# Fitting an antibody to archaeal ribosomal protein eL30

A leucine on one of the target's helices sits ringed by side chains from both halves of an antibody Fv. The target is eL30, an archaeal protein of the large ribosomal subunit. All structures and outcomes here are computed rather than measured, and real binding may differ.

Target: MAVDISKEIRRAVDSGKTVFGLKQSSKSVLTGSGKLLIVAGNTPAKIREKAIGEAGVSSIPVYEFNGSGLELGSVCGKPFTVSLMVVEDEGKSKVVEAVTKKAVKAK

Starting design: VH: QVQLVQSGAEVKKPGASVKVSCKASGYTFTSNDFHWVRQAPGQGLEWMGYILTNTGKTKYNEKFKGKATMTSDTSASTAYMELSSLRSDDTAVYYCARSAERGGDALAYWGQGTTVTVSS VL: DIVMTQSPSTLSASVGDRVTITCKASQSVEEYLAWYQQKPGKAPKLLISDAQYLASGVPSRFSGSGSGTEFTLTISSLQPDDFATYFCQQHYSLPWTFGQGTKLEIK

Binder residues are marked HC (heavy chain) or LC (light chain), and unmarked residues belong to the target. Numbering runs sequentially along each chain. The starting design is the first running best.

## Trial 1

Does HC G104F with LC W96V favour or disfavour binding?

Prediction: It strongly disfavours binding. HC Gly104, in CDR-H3, hydrogen-bonds through its backbone to Asn42, while LC Trp96, in CDR-L3, rests against the ringed leucine, Leu70. The variant cannot be placed reliably. Phenylalanine may crowd the loop, and valine may be too short to reach Leu70.

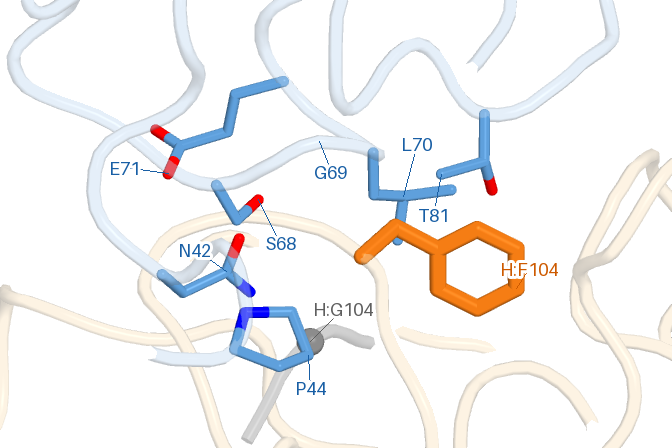
HC G104F is overlaid on the earlier pose, with the old residue gray, the new one orange and target residues, including Asn42 and Leu70, blue. Only one of the repeated predictions is pictured each time, with dashes for its possible hydrogen bonds; the text follows the consensus of the predictions, so the two can differ.

## Trial 2

Is the binder worse than the running best after HC G104L and LC Y92W?

Prediction: Yes, it binds far worse. LC Tyr92 lies against Phe80 and pairs backbones with Thr81; the variant's contacts are uncertain. Tryptophan could keep that backbone bond, so suspicion falls on added bulk at HC 104, beside Asn42, though neither replacement is tested alone.

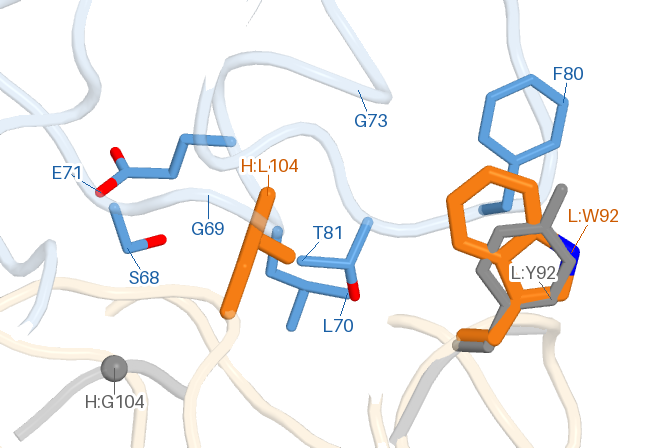
HC G104L and LC Y92W are overlaid on the earlier pose near Leu70, Phe80 and Thr81.

## Trial 3

True or false: with LC D50N/Y53D, the binder no longer matches the running best?

Prediction: True, it binds less well. In CDR-L2, LC Asp50 touches Pro44 and Ile47, and LC Tyr53 covers Lys46 and Ile47. No dependable pose emerges afterwards. Aspartate might seem a good partner for Lys46, but it probably cannot replace an aromatic ring on this largely nonpolar patch.

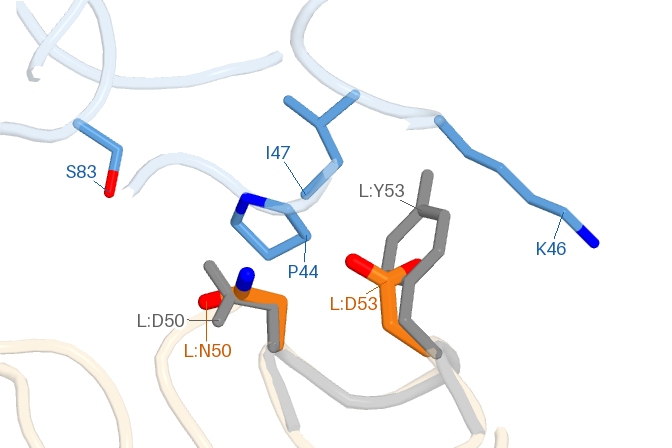
LC D50N/Y53D is overlaid on the earlier pose beside Pro44, Lys46 and Ile47.

## Trial 4

Would HC D105S with LC D50N hurt the binder's grip?

Prediction: Yes, it would weaken binding greatly. HC Asp105 hydrogen-bonds to Asn42 and the Leu70 backbone while nestling against Gly69 and Leu70. A carboxylate suits the exposed backbone amides at the start of a helix, and serine may be too short to span both sites. The pose is unresolved, and the LC replacement beside Pro44 may contribute.

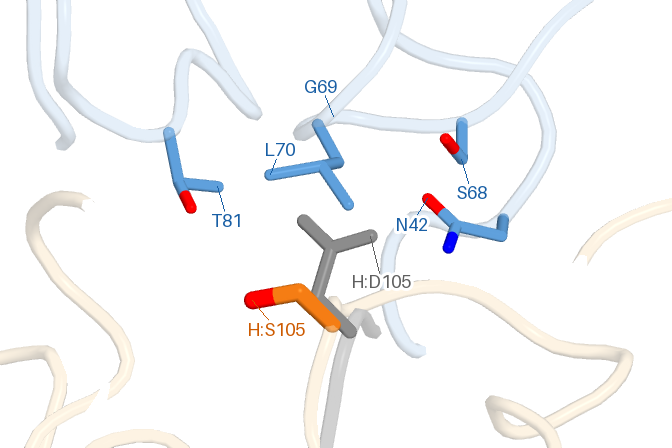
HC D105S is overlaid on the earlier pose near Asn42, Gly69 and Leu70.

## Trial 5

Is binding favoured or disfavoured by HC S99T with LC Y32K?

Prediction: It is strongly favoured, and both replacements enter the running best. LC Tyr32, in CDR-L1, lies against Leu22, Thr81 and Ser83; lysine trades that packing for a hydrogen bond to Ser83. HC Ser99 only grazes Asn42, and threonine makes no lasting contact. A flexible donor may suit the polar target loop better than a ring, but the threonine could also help by shaping CDR-H3.

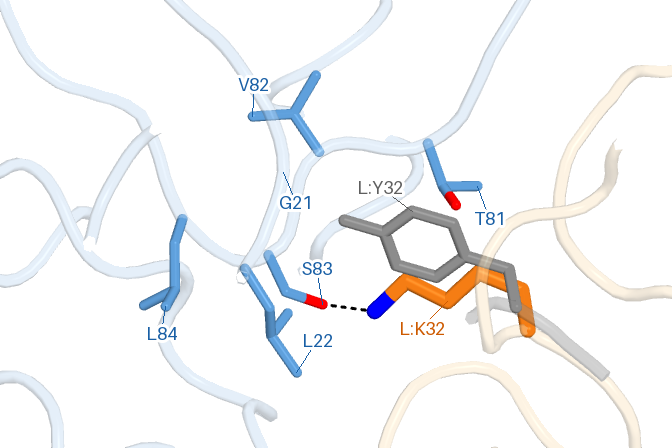
LC Y32K is shown with Leu22, Thr81 and Ser83.

## Trial 6

Do HC G104T and LC W96H make a worse binder than the running best?

Prediction: Yes, a much worse one. The HC glycine's bonds to Asn42 and the LC tryptophan's contact with Leu70 give way to an uncertain pose. Branched threonine may resist a backbone shape that glycine adopts easily, and histidine offers leucine less nonpolar surface.

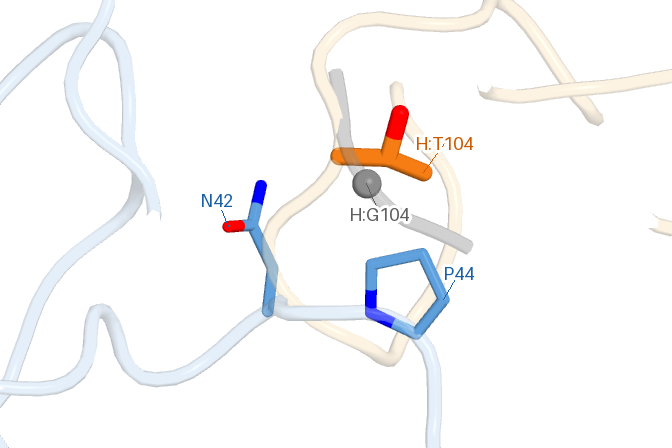
HC G104T is overlaid on the earlier pose beside Asn42 and Pro44.

## Trial 7

True or false: with HC D105L and LC K32L, binding falls below that of the running best?

Prediction: True, it falls far below. HC Asp105 bonds to Asn42 and the Leu70 backbone, and LC Lys32 to Ser83. Leucine side chains cannot form hydrogen bonds, which plausibly explains why the variant finds no convincing position.

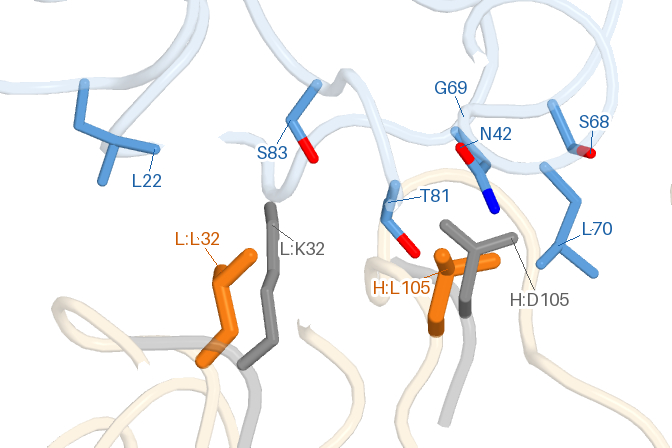
HC D105L and LC K32L are shown with Asn42, Leu70 and Ser83.

## Trial 8

Would HC K57Q/D105L loosen the binder's hold?

Prediction: Yes, severely. HC Lys57, in CDR-H2, hydrogen-bonds to Ser74, and HC Asp105 links Asn42 with Leu70. The new contacts cannot be assigned. Glutamine can still donate a hydrogen bond, so losing the aspartate seems the likelier cause.

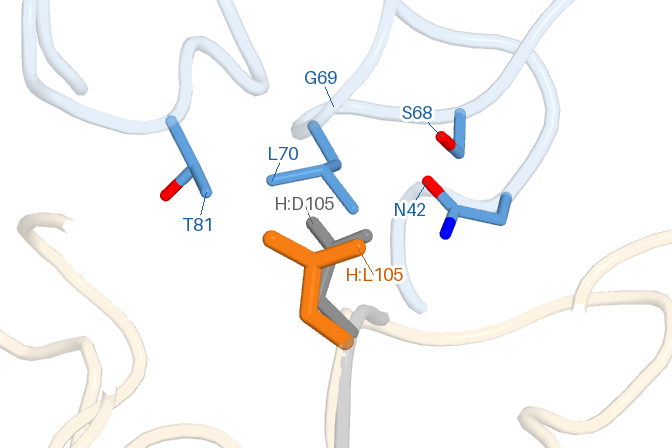
HC D105L is overlaid on the earlier pose near Asn42, Gly69 and Leu70.

## Trial 9

Does LC E30D/H91L work for or against binding?

Prediction: It works heavily against binding. LC Glu30 merely brushes Gly21, while LC His91 bonds to Thr81 through its own backbone. Leucine has the same backbone, yet the variant has no trustworthy pose. The contacts leave this unexplained; perhaps the histidine supports the shape of CDR-L3.

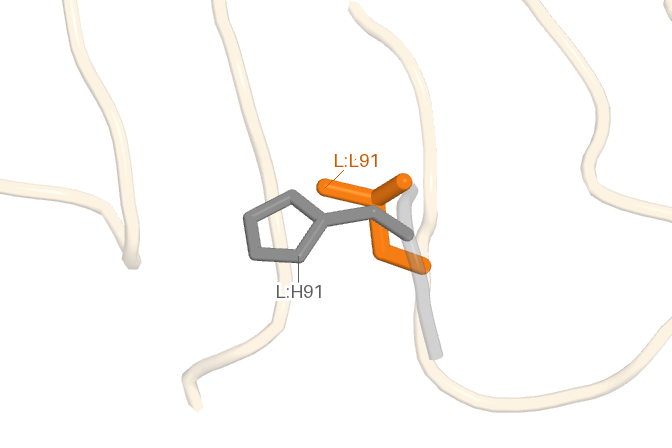
LC H91L is shown with no target residue near enough to draw.

## Trial 10

After HC H35I/R102L, is this a poorer binder than the running best?

Prediction: Yes, far poorer. HC Arg102 hydrogen-bonds to the Gly41 backbone, despite lying near the similarly charged Arg48, and HC His35 just reaches Leu70. The variant's placement is unclear. Leucine removes the repulsion but also the side-chain donor, which may matter more; isoleucine could separately disturb the binder's own packing.

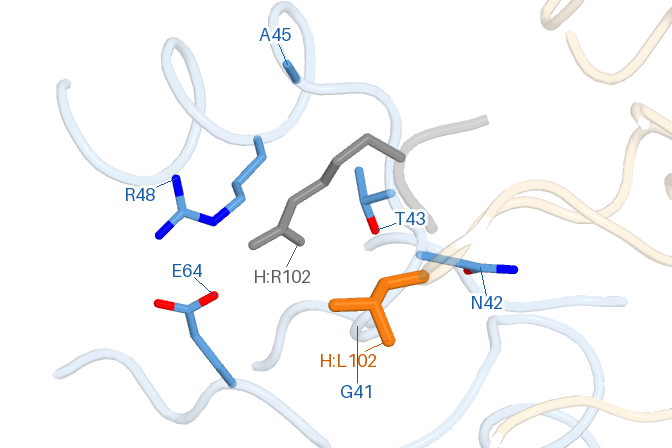
HC R102L is overlaid on the earlier pose near Gly41 and Arg48.

## Trial 11

True or false: with HC N54K/R102K, the binder no longer binds as well as the running best?

Prediction: False; it binds better now, and both replacements are carried forward. HC Lys102 keeps the bond to Gly41 and remains near Arg48. HC 54, in CDR-H2, has no persistent target contact before or after. These unchanged contacts do not explain the gain or show which replacement supplies it.

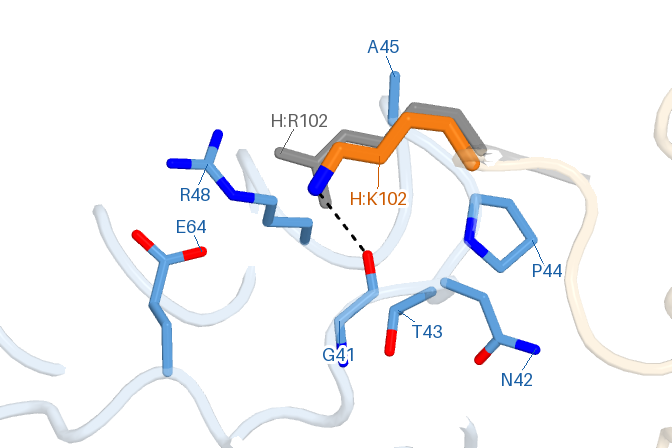
HC R102K is shown with Gly41, Arg48 and Glu64.

## Trial 12

Would HC K102F/G103Q harm the grip on the target?

Prediction: Yes, binding would be much weaker. HC Lys102 bonds to Gly41, and HC Gly103 pairs backbones with Asn42; the variant settles into no clear pose. The phenyl ring cannot donate a hydrogen bond, and glutamine may strain the glycine-rich turn.

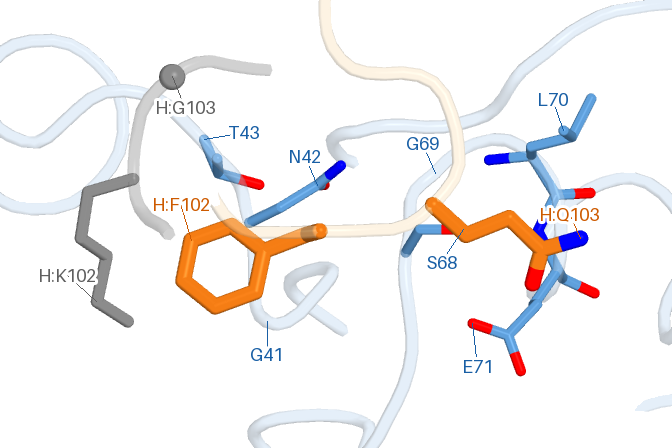
HC K102F/G103Q is overlaid on the earlier pose near Gly41 and Asn42.

## Trial 13

Do HC K102N and LC K32H favour or disfavour binding?

Prediction: They disfavour it sharply. The two binder lysines reach the Gly41 backbone and Ser83 respectively. Their successors can form hydrogen bonds too, but are shorter and mostly uncharged. Reach or charge may therefore matter, though no reliable pose is available to tell.

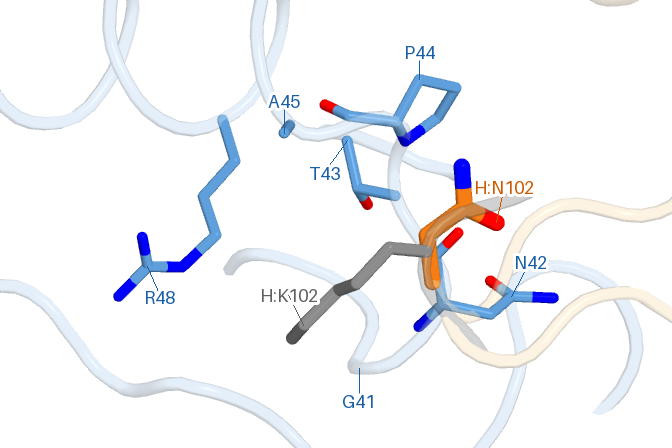
HC K102N is overlaid on the earlier pose near Gly41 and Arg48.

## Trial 14

Is the HC Y50R/G104A variant a worse binder than the running best?

Prediction: Yes, by a wide margin. HC Tyr50 flanks Leu70 and HC Gly104 holds Asn42, whereas the variant's interface is undefined. Arginine brings charge to a nonpolar contact, and even alanine's methyl group may be too much for the turn.

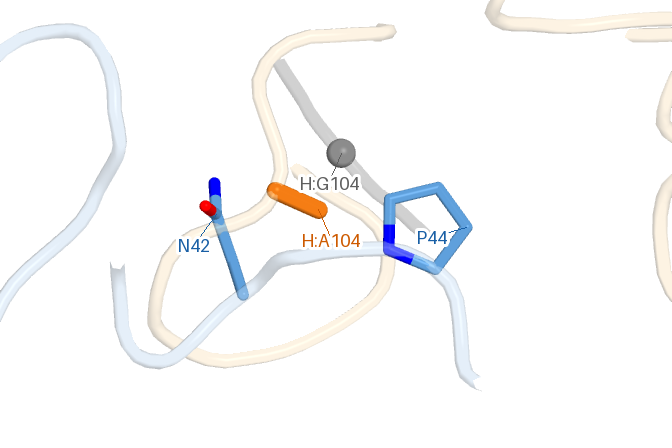
HC G104A is overlaid on the earlier pose beside Asn42 and Pro44.

## Trial 15

True or false: HC Y50F with LC S93A leaves the binder behind the running best?

Prediction: True, it binds less well. HC Phe50 still meets Leu70. LC Ser93 hydrogen-bonds to the Pro79 backbone, but alanine only skims Pro79 and Phe80. That lost bond is a plausible cause, although both replacements remove a hydroxyl.

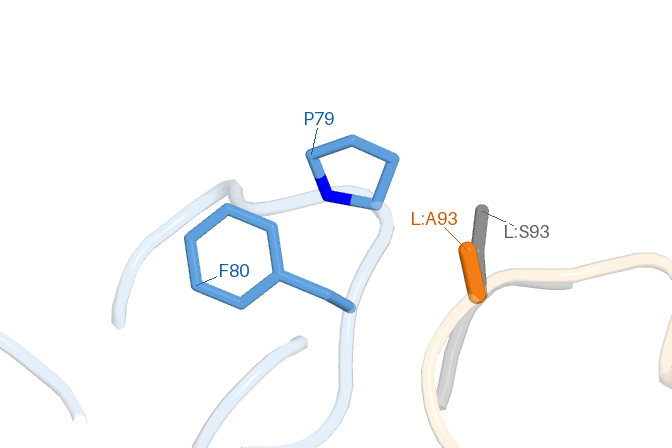
LC S93A is shown with Pro79 and Phe80.

## Trial 16

Would HC Y50F with LC Y53W weaken the binder's hold?

Prediction: Yes, greatly. Both rings keep their partners: Leu70 for HC Phe50, and Lys46 and Ile47 for LC Trp53. Elsewhere, HC Gly103 loses its backbone bond with Asn42. The larger tryptophan may shift the binder, but HC Y50F, shared with Trial 15, could also carry a cost.

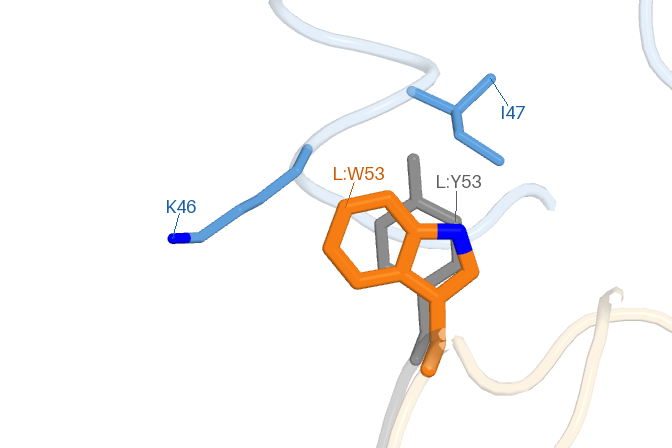
LC Y53W is shown with Lys46 and Ile47.

## Trial 17

Does HC D105S with LC W96Q help or hinder binding?

Prediction: It hinders binding severely. Both original residues touch Leu70, and the HC aspartate also bonds to its backbone and to Asn42. The variant cannot be positioned with confidence. Serine probably gives up part of that network, while glutamine is a poor substitute for an aromatic face.

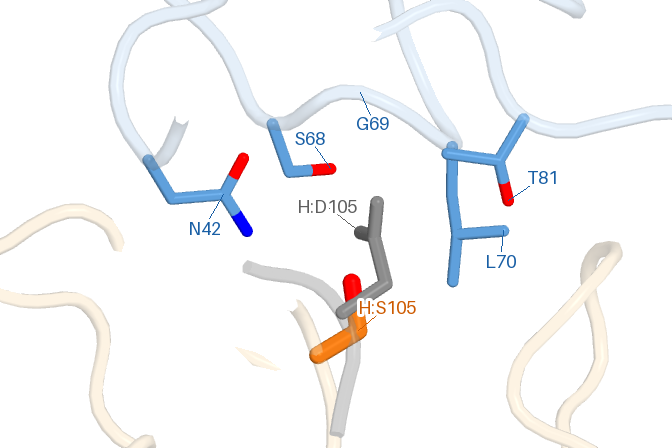
HC D105S is shown with Asn42, Gly69 and Leu70.

## Trial 18

Is binding worse after HC N32R and LC Y92L than in the running best?

Prediction: Yes, it is worse. HC 32 loses its faint contact with Glu71. LC Leu92 retains the tyrosine's contacts with Phe80 and Thr81, and HC Asp105 gains a bond to the Gly69 backbone, but LC Ser93 loses its bond to Pro79. The aromatic ring may help align CDR-L3.

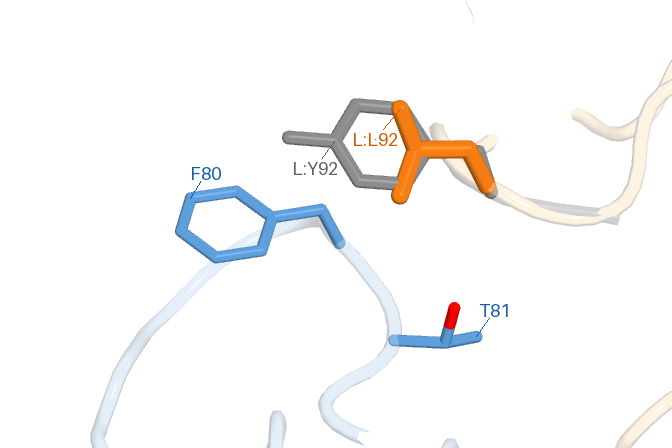
LC Y92L is shown with Phe80 and Thr81.

## What this target wants

The best design comes from Trial 11. It carries HC N54K/S99T/R102K and LC Y32K, has a confidently modelled interface, and is predicted to bind far better than the start.

Final design: VH: QVQLVQSGAEVKKPGASVKVSCKASGYTFTSNDFHWVRQAPGQGLEWMGYILTKTGKTKYNEKFKGKATMTSDTSASTAYMELSSLRSDDTAVYYCARTAEKGGDALAYWGQGTTVTVSS VL: DIVMTQSPSTLSASVGDRVTITCKASQSVEEKLAWYQQKPGKAPKLLISDAQYLASGVPSRFSGSGSGTEFTLTISSLQPDDFATYFCQQHYSLPWTFGQGTKLEIK

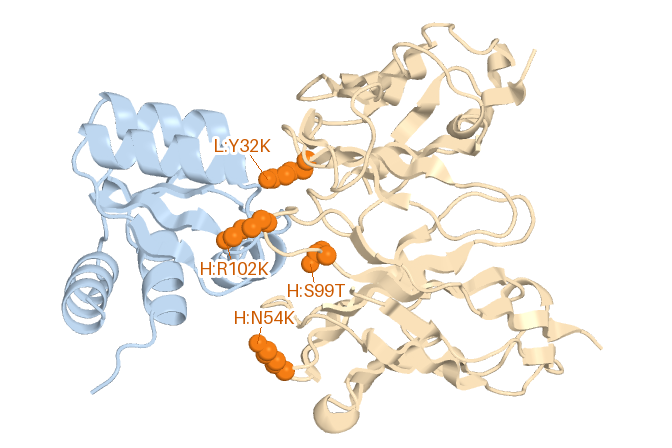
The final complex shows the target in pale blue, the binder in pale orange and the changed side chains as orange spheres.

Because replacements come in pairs, preferences at single positions are inferences. The predictions favour a CDR-H3 with glycines at HC 103 and 104 against Asn42, aspartate at HC 105 bridging Asn42 and Leu70, and a long donor such as lysine at HC 102 reaching Gly41. Around Leu70, they favour the nonpolar surfaces of HC Tyr50, LC Leu94 and LC Trp96.

Along the target loop from Pro79 to Ser83, they favour lysine at LC 32 and keeping LC His91, LC Tyr92 and LC Ser93. Near Ile47, they favour retaining LC Asp50 and LC Tyr53.

The changes to avoid, on these predictions, are adding bulk to the glycine turn, making hydrogen-bonding side chains nonpolar or much shorter, and resizing the aromatics against Leu70, Phe80 and Ile47.